# Mutants of a minibinder designed against glutamyl-tRNA amidotransferase

The target was glutamyl-tRNA amidotransferase from the Cyanobacteriota/Melainabacteria group.

Target sequence: MFNKINEELKKAMKEKNELRLSTLRMLKSKILYVNARGELPEAEITKIIIKYSKELKESIEEFKKVERTAEVARHEQELKIVAEFLPPELSADEVKKIVAQTIKETGAASIKEMGKVMKEISGKHAGVDGKLVSQLVREALQ

Starting binder sequence: SEEEEAKDMLAWQQRKLGGAEAELAAGGLSREEERILESDKREYQGFVRLFKRQVREARAAAAQ

Co-folded model of the target and the binder:
Amino acid sequence: MFNKINEELKKAMKEKNELRLSTLRMLKSKILYVNARGELPEAEITKIIIKYSKELKESIEEFKKVERTAEVARHEQELKIVAEFLPPELSADEVKKIVAQTIKETGAASIKEMGKVMKEISGKHAGVDGKLVSQLVREALQ
Amino acid sequence: SEEEEAKDMLAWQQRKLGGAEAELAAGGLSREEERILESDKREYQGFVRLFKRQVREARAAAAQ
Repeated sequence: MFNKINEELKKAMKEKNELRLSTLRMLKSKILYVNARGELPEAEITKIIIKYSKELKESIEEFKKVERTAEVARHEQELKIVAEFLPPELSADEVKKIVAQTIKETGAASIKEMGKVMKEISGKHAGVDGKLVSQLVREALQ
Repeated sequence: SEEEEAKDMLAWQQRKLGGAEAELAAGGLSREEERILESDKREYQGFVRLFKRQVREARAAAAQ
């Protein structure tokens, strides 16, 4: 992952793609701030990318509140660039399958065991929508 | 080179920091815009320190 980010950064410099270059420089800086050589497990790099994605989403919501539409548009484009380095977002149907499989694997039979199922899902599936997971687990264990 | 790459990153982060400082000094920002820029400024300061260190380390390695 870190090598891919460096390659895309060099490509963006050659193409003079200023927004992509700016976004990739920021992502690289965030990784290097954790480890100055970028020598991190892939899971740790993914967590940094997810955190940056969340920060962008929060900024988008704040700029929407103050009606800064140009800032919103720019941050949404930055979010798209960051998303290129994230796992694909899971559909509601895919989350339903994960919930069903996890309930079967854990043996959970009642809503009292919802926490056990939630913990298992979050530990194995980075980037899933926690609200959607919670809803589907609750529905399945009713 | 590693030194040139670190210098490029340093220069870029110094520009980001200067921009945030300039916007804060100019005024006319909402309370929330100020909070975002102040947070950005602190992050850029950390990155400036990081890349200054990387430039120094790259120079030291090249001098061996």

All structures and changes in binding described here were predicted computationally, and none was measured.

## F51I

The modelled interface deteriorated sharply with F51I, and the starting sequence remained the working design. Phe51, in the binder's second helix, had rested against target Ser29 and Leu32, whereas the mutant could not be placed reliably on the target. The shorter, branched isoleucine probably could not cover the same surface as the ring.

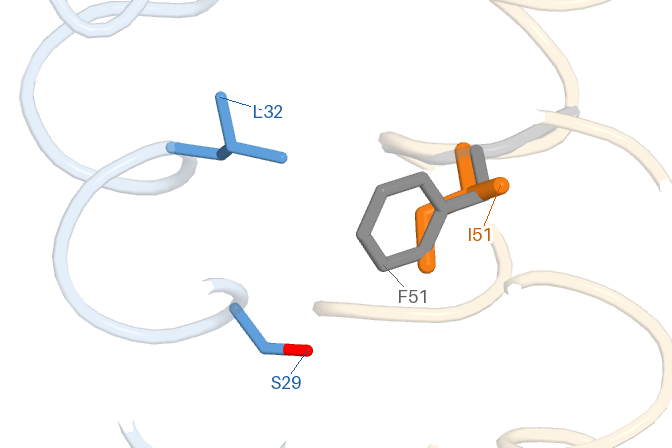
F51I beside target Ser29 and Leu32, with the old side chain in gray, the new one in orange and target residues in blue. Here and below, any dashes link polar atoms that lie close in one sampled model; some don't hold up in repeat predictions, and the text doesn't count them.

## M9D

M9D was predicted to impair binding and was not kept. Met9, in the binder's first helix, had packed against target Arg25 and Lys28, and aspartate formed salt bridges with both. Arginine and lysine have long hydrocarbon stems, and covering these with methionine may have been worth more than pairing with their charged tips.

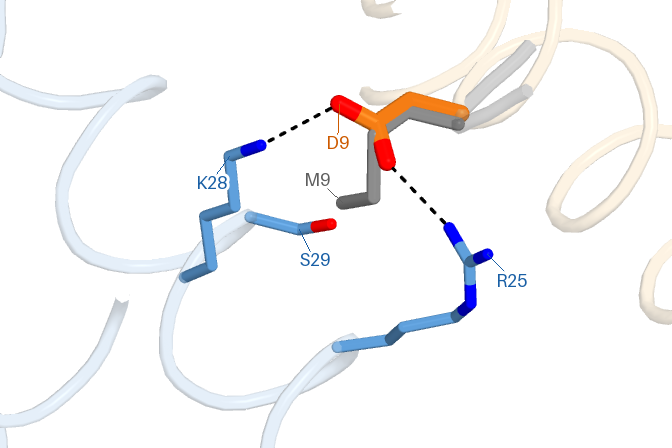
M9D with target Arg25, Lys28 and Ser29.

## Y44F

Y44F was predicted to be harmless but offered no gain, so the working design retained tyrosine. Either ring at this second-helix position lay against target Met26, suggesting that the tyrosine hydroxyl contributed little.

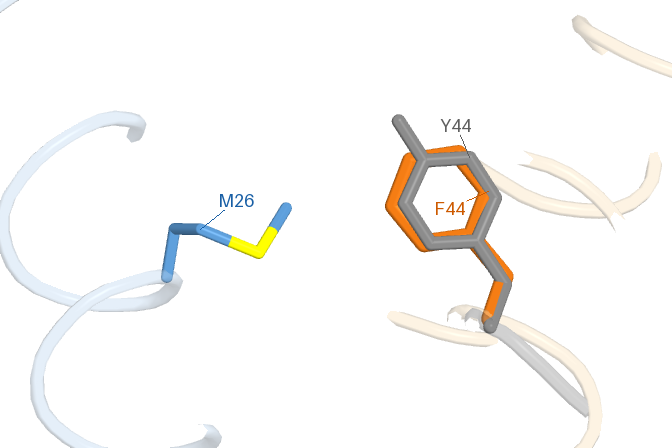
Y44F next to target Met26.

## F47V

F47V was predicted to be severely damaging and was discarded. From the binder's second helix, Phe47 had spanned target Met26, Ser29, Lys30 and Tyr33. With valine, no dependable bound arrangement emerged, presumably because so small a side chain left the middle of the interface unfilled.

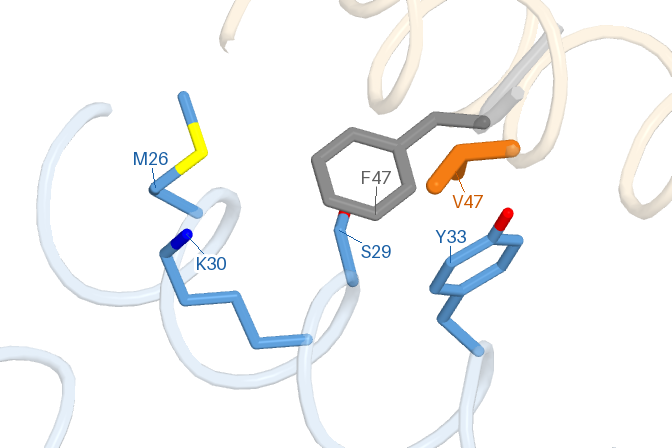
F47V among target Met26, Ser29, Lys30 and Tyr33.

## K16R

Predicted binding was essentially unchanged by K16R, which was not adopted. Lys16, in the binder's first helix, had only grazed target Ser22. Arginine preserved the positive charge, hydrogen-bonded to that serine and reached target Met26, but these added contacts brought no evident benefit.

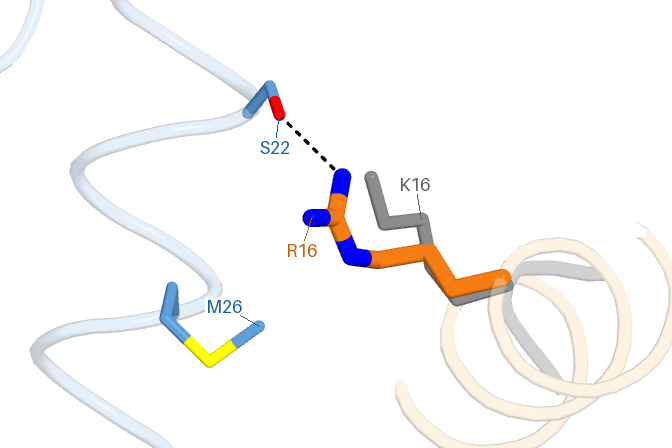
K16R with target Ser22 and Met26.

## M9Q

M9Q was predicted to impair binding greatly, and methionine stayed. Binder Met9 had lain along target Arg25 and Lys28, but the mutant's position on the target was uncertain. Glutamine is similar in length to methionine, which pointed to a need for nonpolar character. It also lacks the charge that may have partly compensated in the aspartate mutant.

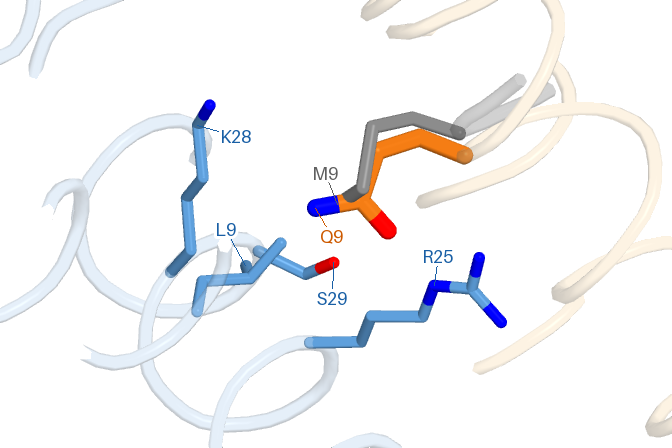
M9Q near target Leu9, Arg25, Lys28 and Ser29.

## Q54L

The modelled interface improved with Q54L, and this mutant became the working design. Gln54, in the binder's second helix, had hydrogen-bonded to the backbone of Ala36 in a target loop, while leucine only brushed that residue. The contacts did not explain the gain, although leucine's strong tendency to form helices may have contributed.

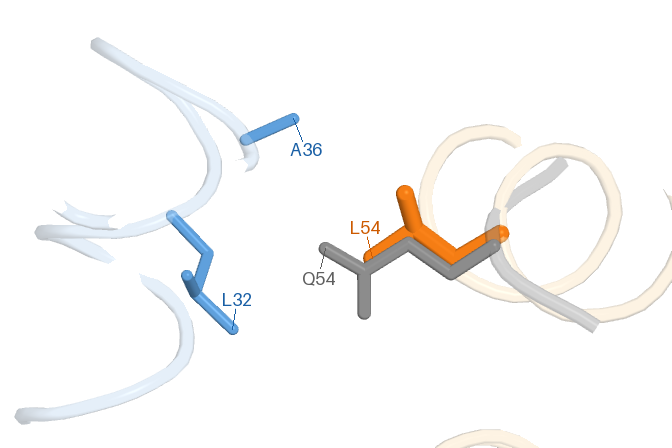
Q54L beside target Leu32 and Ala36.

## E32I

E32I was predicted to be advantageous and was carried forward with Q54L. In the binder's second helix, Glu32 had pressed against target Glu62, bringing negative charges together. Isoleucine maintained that packing and extended it to target Val66. Relief of repulsion and the added nonpolar contact were both plausible causes.

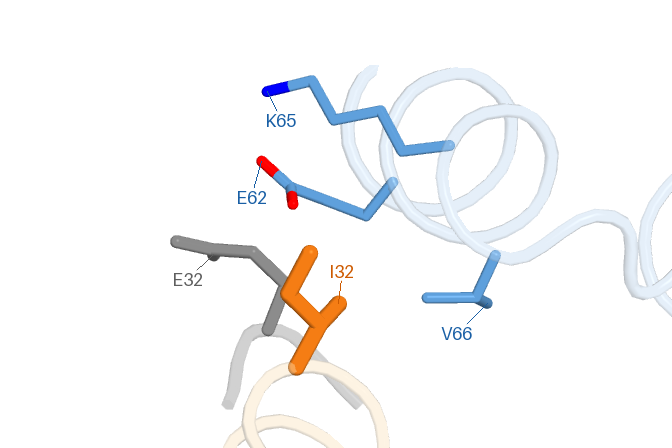
E32I with target Glu62, Lys65 and Val66.

## F47R

F47R was predicted to be very harmful and was rejected. Arginine still packed against target Ser29 and Tyr33 and hydrogen-bonded to the serine, but it lost the ring's packing with target Met26 and Lys30 and placed a positive charge near that lysine. Elsewhere, binder Met9 gained contact with target Ser29, binder Gln13 lost its hydrogen bond to the same residue, and binder Trp12 parted from target Ser22. The site appeared to require nonpolar bulk.

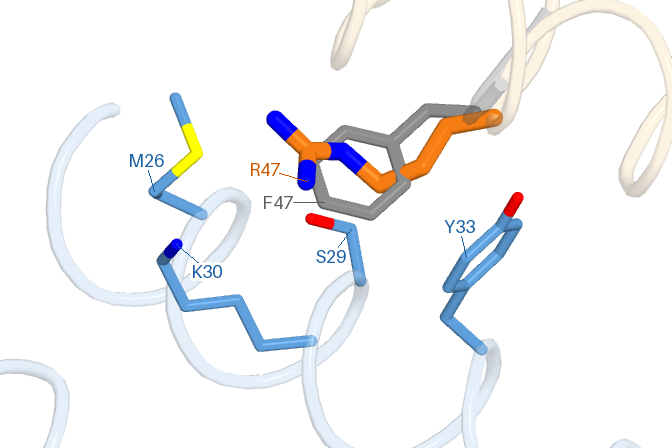
F47R among target Met26, Ser29, Lys30 and Tyr33.

## S30Y

S30Y was predicted to be neutral and was not retained. Ser30, in a binder loop, had made only marginal contact with target Val66. Tyrosine leaned on target Val66 and Arg68, and binder Glu33 gained packing with target Phe63. Extra contact in this region seemed to count for little.

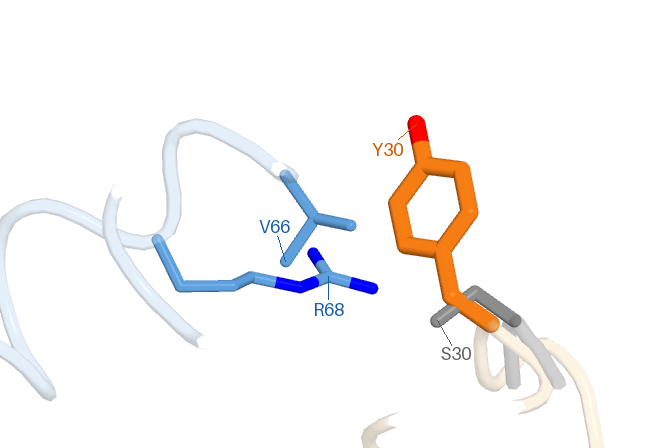
S30Y next to target Val66 and Arg68.

## D8E

D8E was predicted to be tolerated, leaving the working design as it was. Asp8, in the binder's first helix, had formed a salt bridge with target Arg25. The longer glutamate gave this up and merely skimmed target Met13, implying that the ion pair was dispensable.

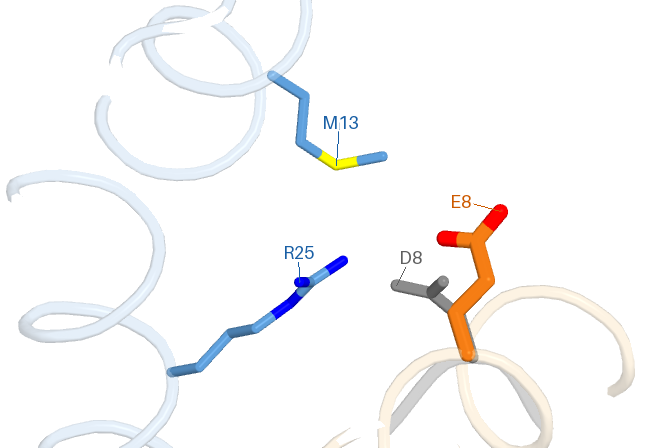
D8E with target Met13 and Arg25.

## W12F

W12F was predicted to improve binding and joined Q54L and E32I in the working design. At this first-helix position, phenylalanine covered target Ser22, Arg25 and Met26, as tryptophan had. In addition, binder Met9 now reached target Ser29, and binder Lys16 met target Met26. The smaller ring may have let the helix settle more snugly against the target.

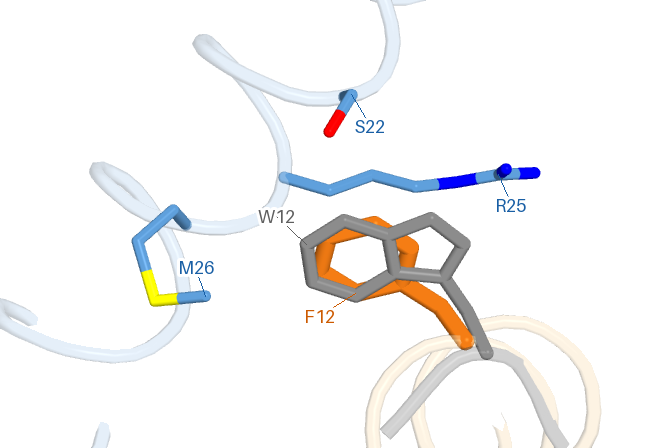
W12F against target Ser22, Arg25 and Met26.

## S30L

With S30L the modelled interface deteriorated, so serine stayed in the binder loop. Leucine made fuller contact with target Val66, binder Glu5 gained a salt bridge to target Lys28, and binder Lys16 no longer lay near the like-charged target Arg74. These apparently favorable changes did not account for the result.

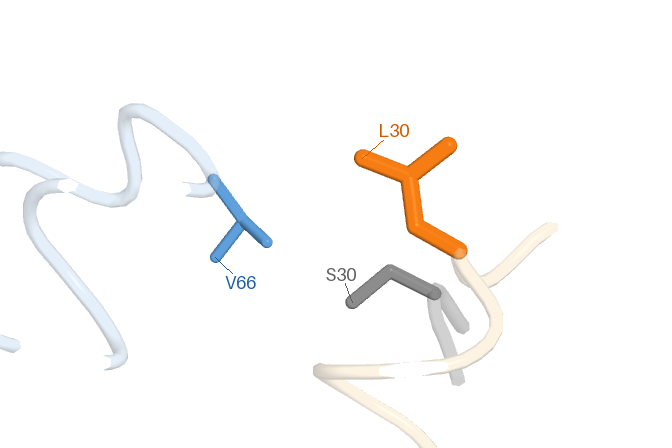
S30L beside target Val66.

## S30E

S30E made little difference to predicted binding and was set aside. Glutamate packed against target Val66, which serine had hardly reached, while binder Ile32 lost its contact with that valine. One contact may simply have replaced the other.

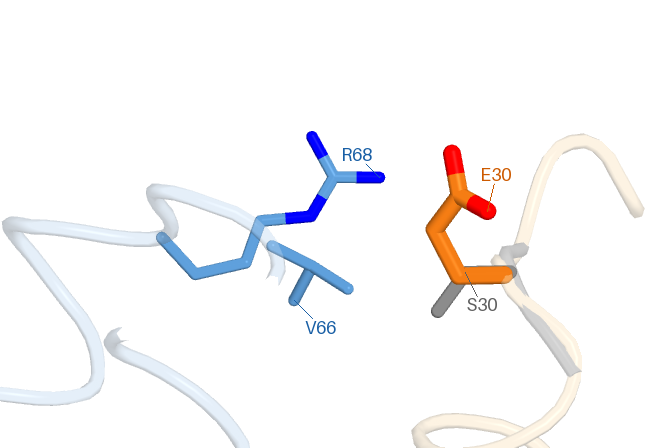
S30E with target Val66 and Arg68.

## F47L

F47L was predicted to be harmful and was not kept. Leucine preserved the packing with target Ser29 and Tyr33 but not with Met26 and Lys30. Binder Glu43 was no longer close to the like charge of target Glu55, which evidently did not compensate. The penalty was milder than with valine or arginine, consistent with leucine supplying part of the ring's nonpolar surface.

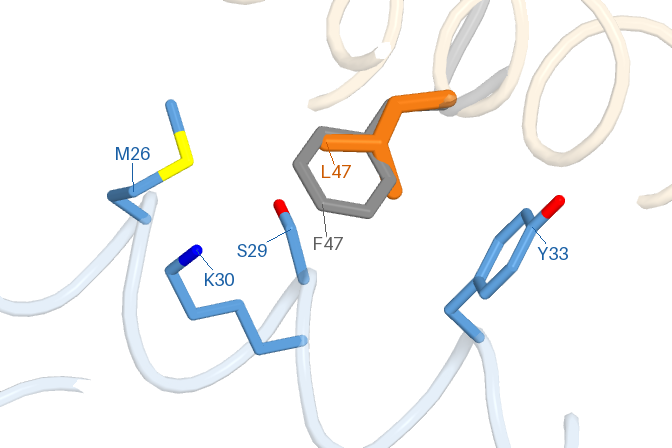
F47L among target Met26, Ser29, Lys30 and Tyr33.

## Q13A

Q13A was predicted to be harmless, though it was not carried forward. Gln13, in the binder's first helix, had hydrogen-bonded to target Ser29, and alanine made no lasting contact. The bond probably offered little net benefit, as is common when water can satisfy the same groups.

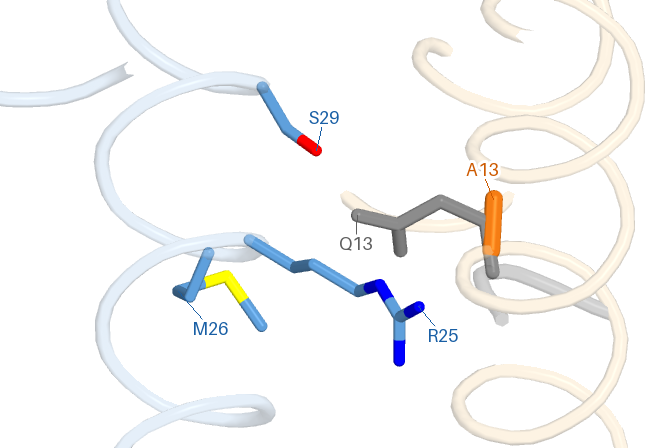
Q13A near target Arg25, Met26 and Ser29.

## I32E

I32E, which restored the starting residue, left the modelled interface about as favorable as before, and the working design kept isoleucine. Glutamate lost the packing with target Val66 and again sat against the negatively charged target Glu62. The contacts did not explain why this reversal carried no clear cost. The earlier benefit of isoleucine was therefore uncertain, or depended on a background that had since acquired W12F.

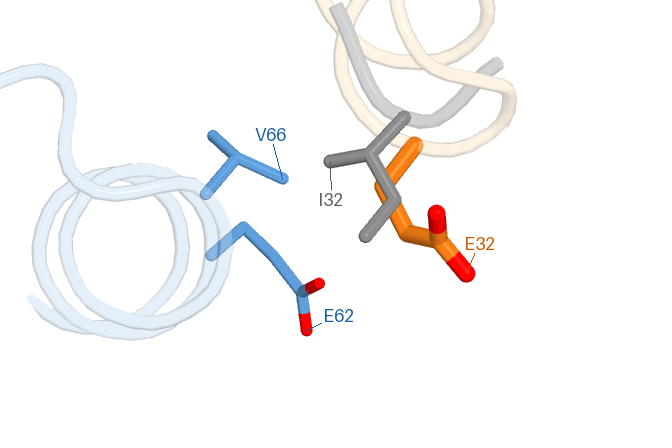
I32E with target Glu62 and Val66.

## L50I

L50I was predicted to impair binding and was dropped. Leu50, in the binder's second helix, had contacted target Leu32 and Tyr33, whereas isoleucine held only the tyrosine. Because the two side chains are isomers, shape was the likely cause, with branching nearer the backbone limiting the reach toward target Leu32.

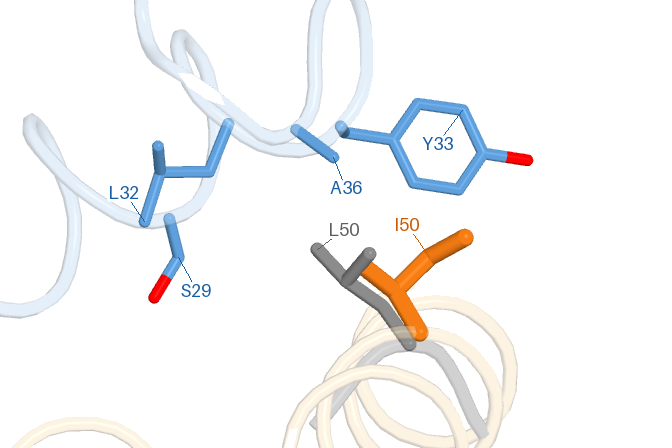
L50I beside target Ser29, Leu32, Tyr33 and Ala36.

## E33M

E33M was predicted to be tolerated without advantage and was not adopted. Glu33, in the binder's second helix, had packed against target Val66 and Arg68 and formed a salt bridge with the latter. Methionine kept the packing and added target Phe63, while binder Glu23 took over the pairing with target Arg68. These exchanges may have balanced out.

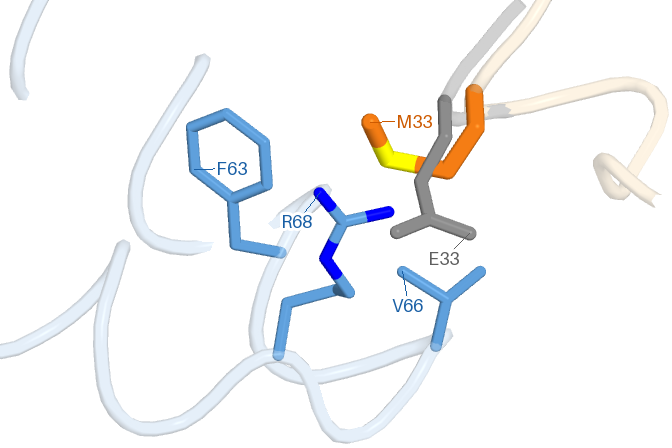
E33M with target Phe63, Val66 and Arg68.

## The design carrying W12F, E32I and Q54L

The best design overall combined W12F, E32I and Q54L, and its modelled interface was greatly improved over the start and predicted with confidence.

Final binder sequence: SEEEEAKDMLAFQQRKLGGAEAELAAGGLSRIEERILESDKREYQGFVRLFKRLVREARAAAAQ

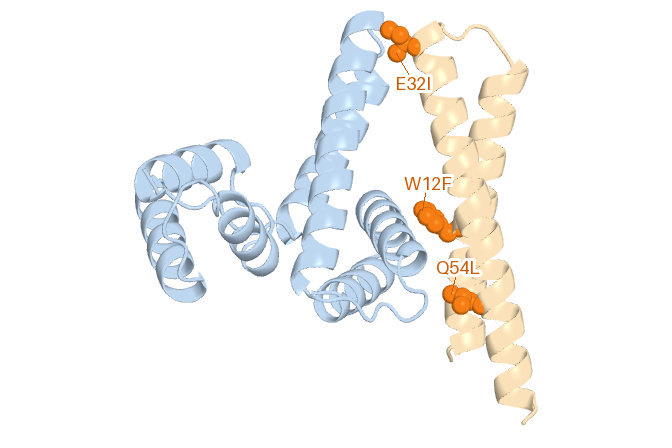
The whole final complex, with the target in pale blue, the binder in pale orange and the side chains changed by W12F, E32I and Q54L as orange spheres.

## What the predictions favored

The predictions favored well-fitted nonpolar side chains along the helical target surface from Ser22 to Tyr33. On the binder, this meant aromatic rings at Phe47 and Phe51, flexible and nonpolar Met9 against the stems of target Arg25 and Lys28, and leucine rather than isoleucine at position 50. Phenylalanine was preferred to tryptophan at binder position 12, and either tyrosine or phenylalanine served at 44. Leucine was favored over glutamine at 54, as was isoleucine over glutamate at 32, though less certainly.

Binder positions 8, 13, 16 and 33 accepted the mutations tried, and loop position 30 accepted tyrosine and glutamate but not leucine. The predictions argued against shrinking the binder's rings at 47 and 51, placing a positive charge at 47 beside target Lys30, and making position 9 polar. At binder positions 9 and 47, new salt bridges or hydrogen bonds were not predicted to make up for lost nonpolar packing.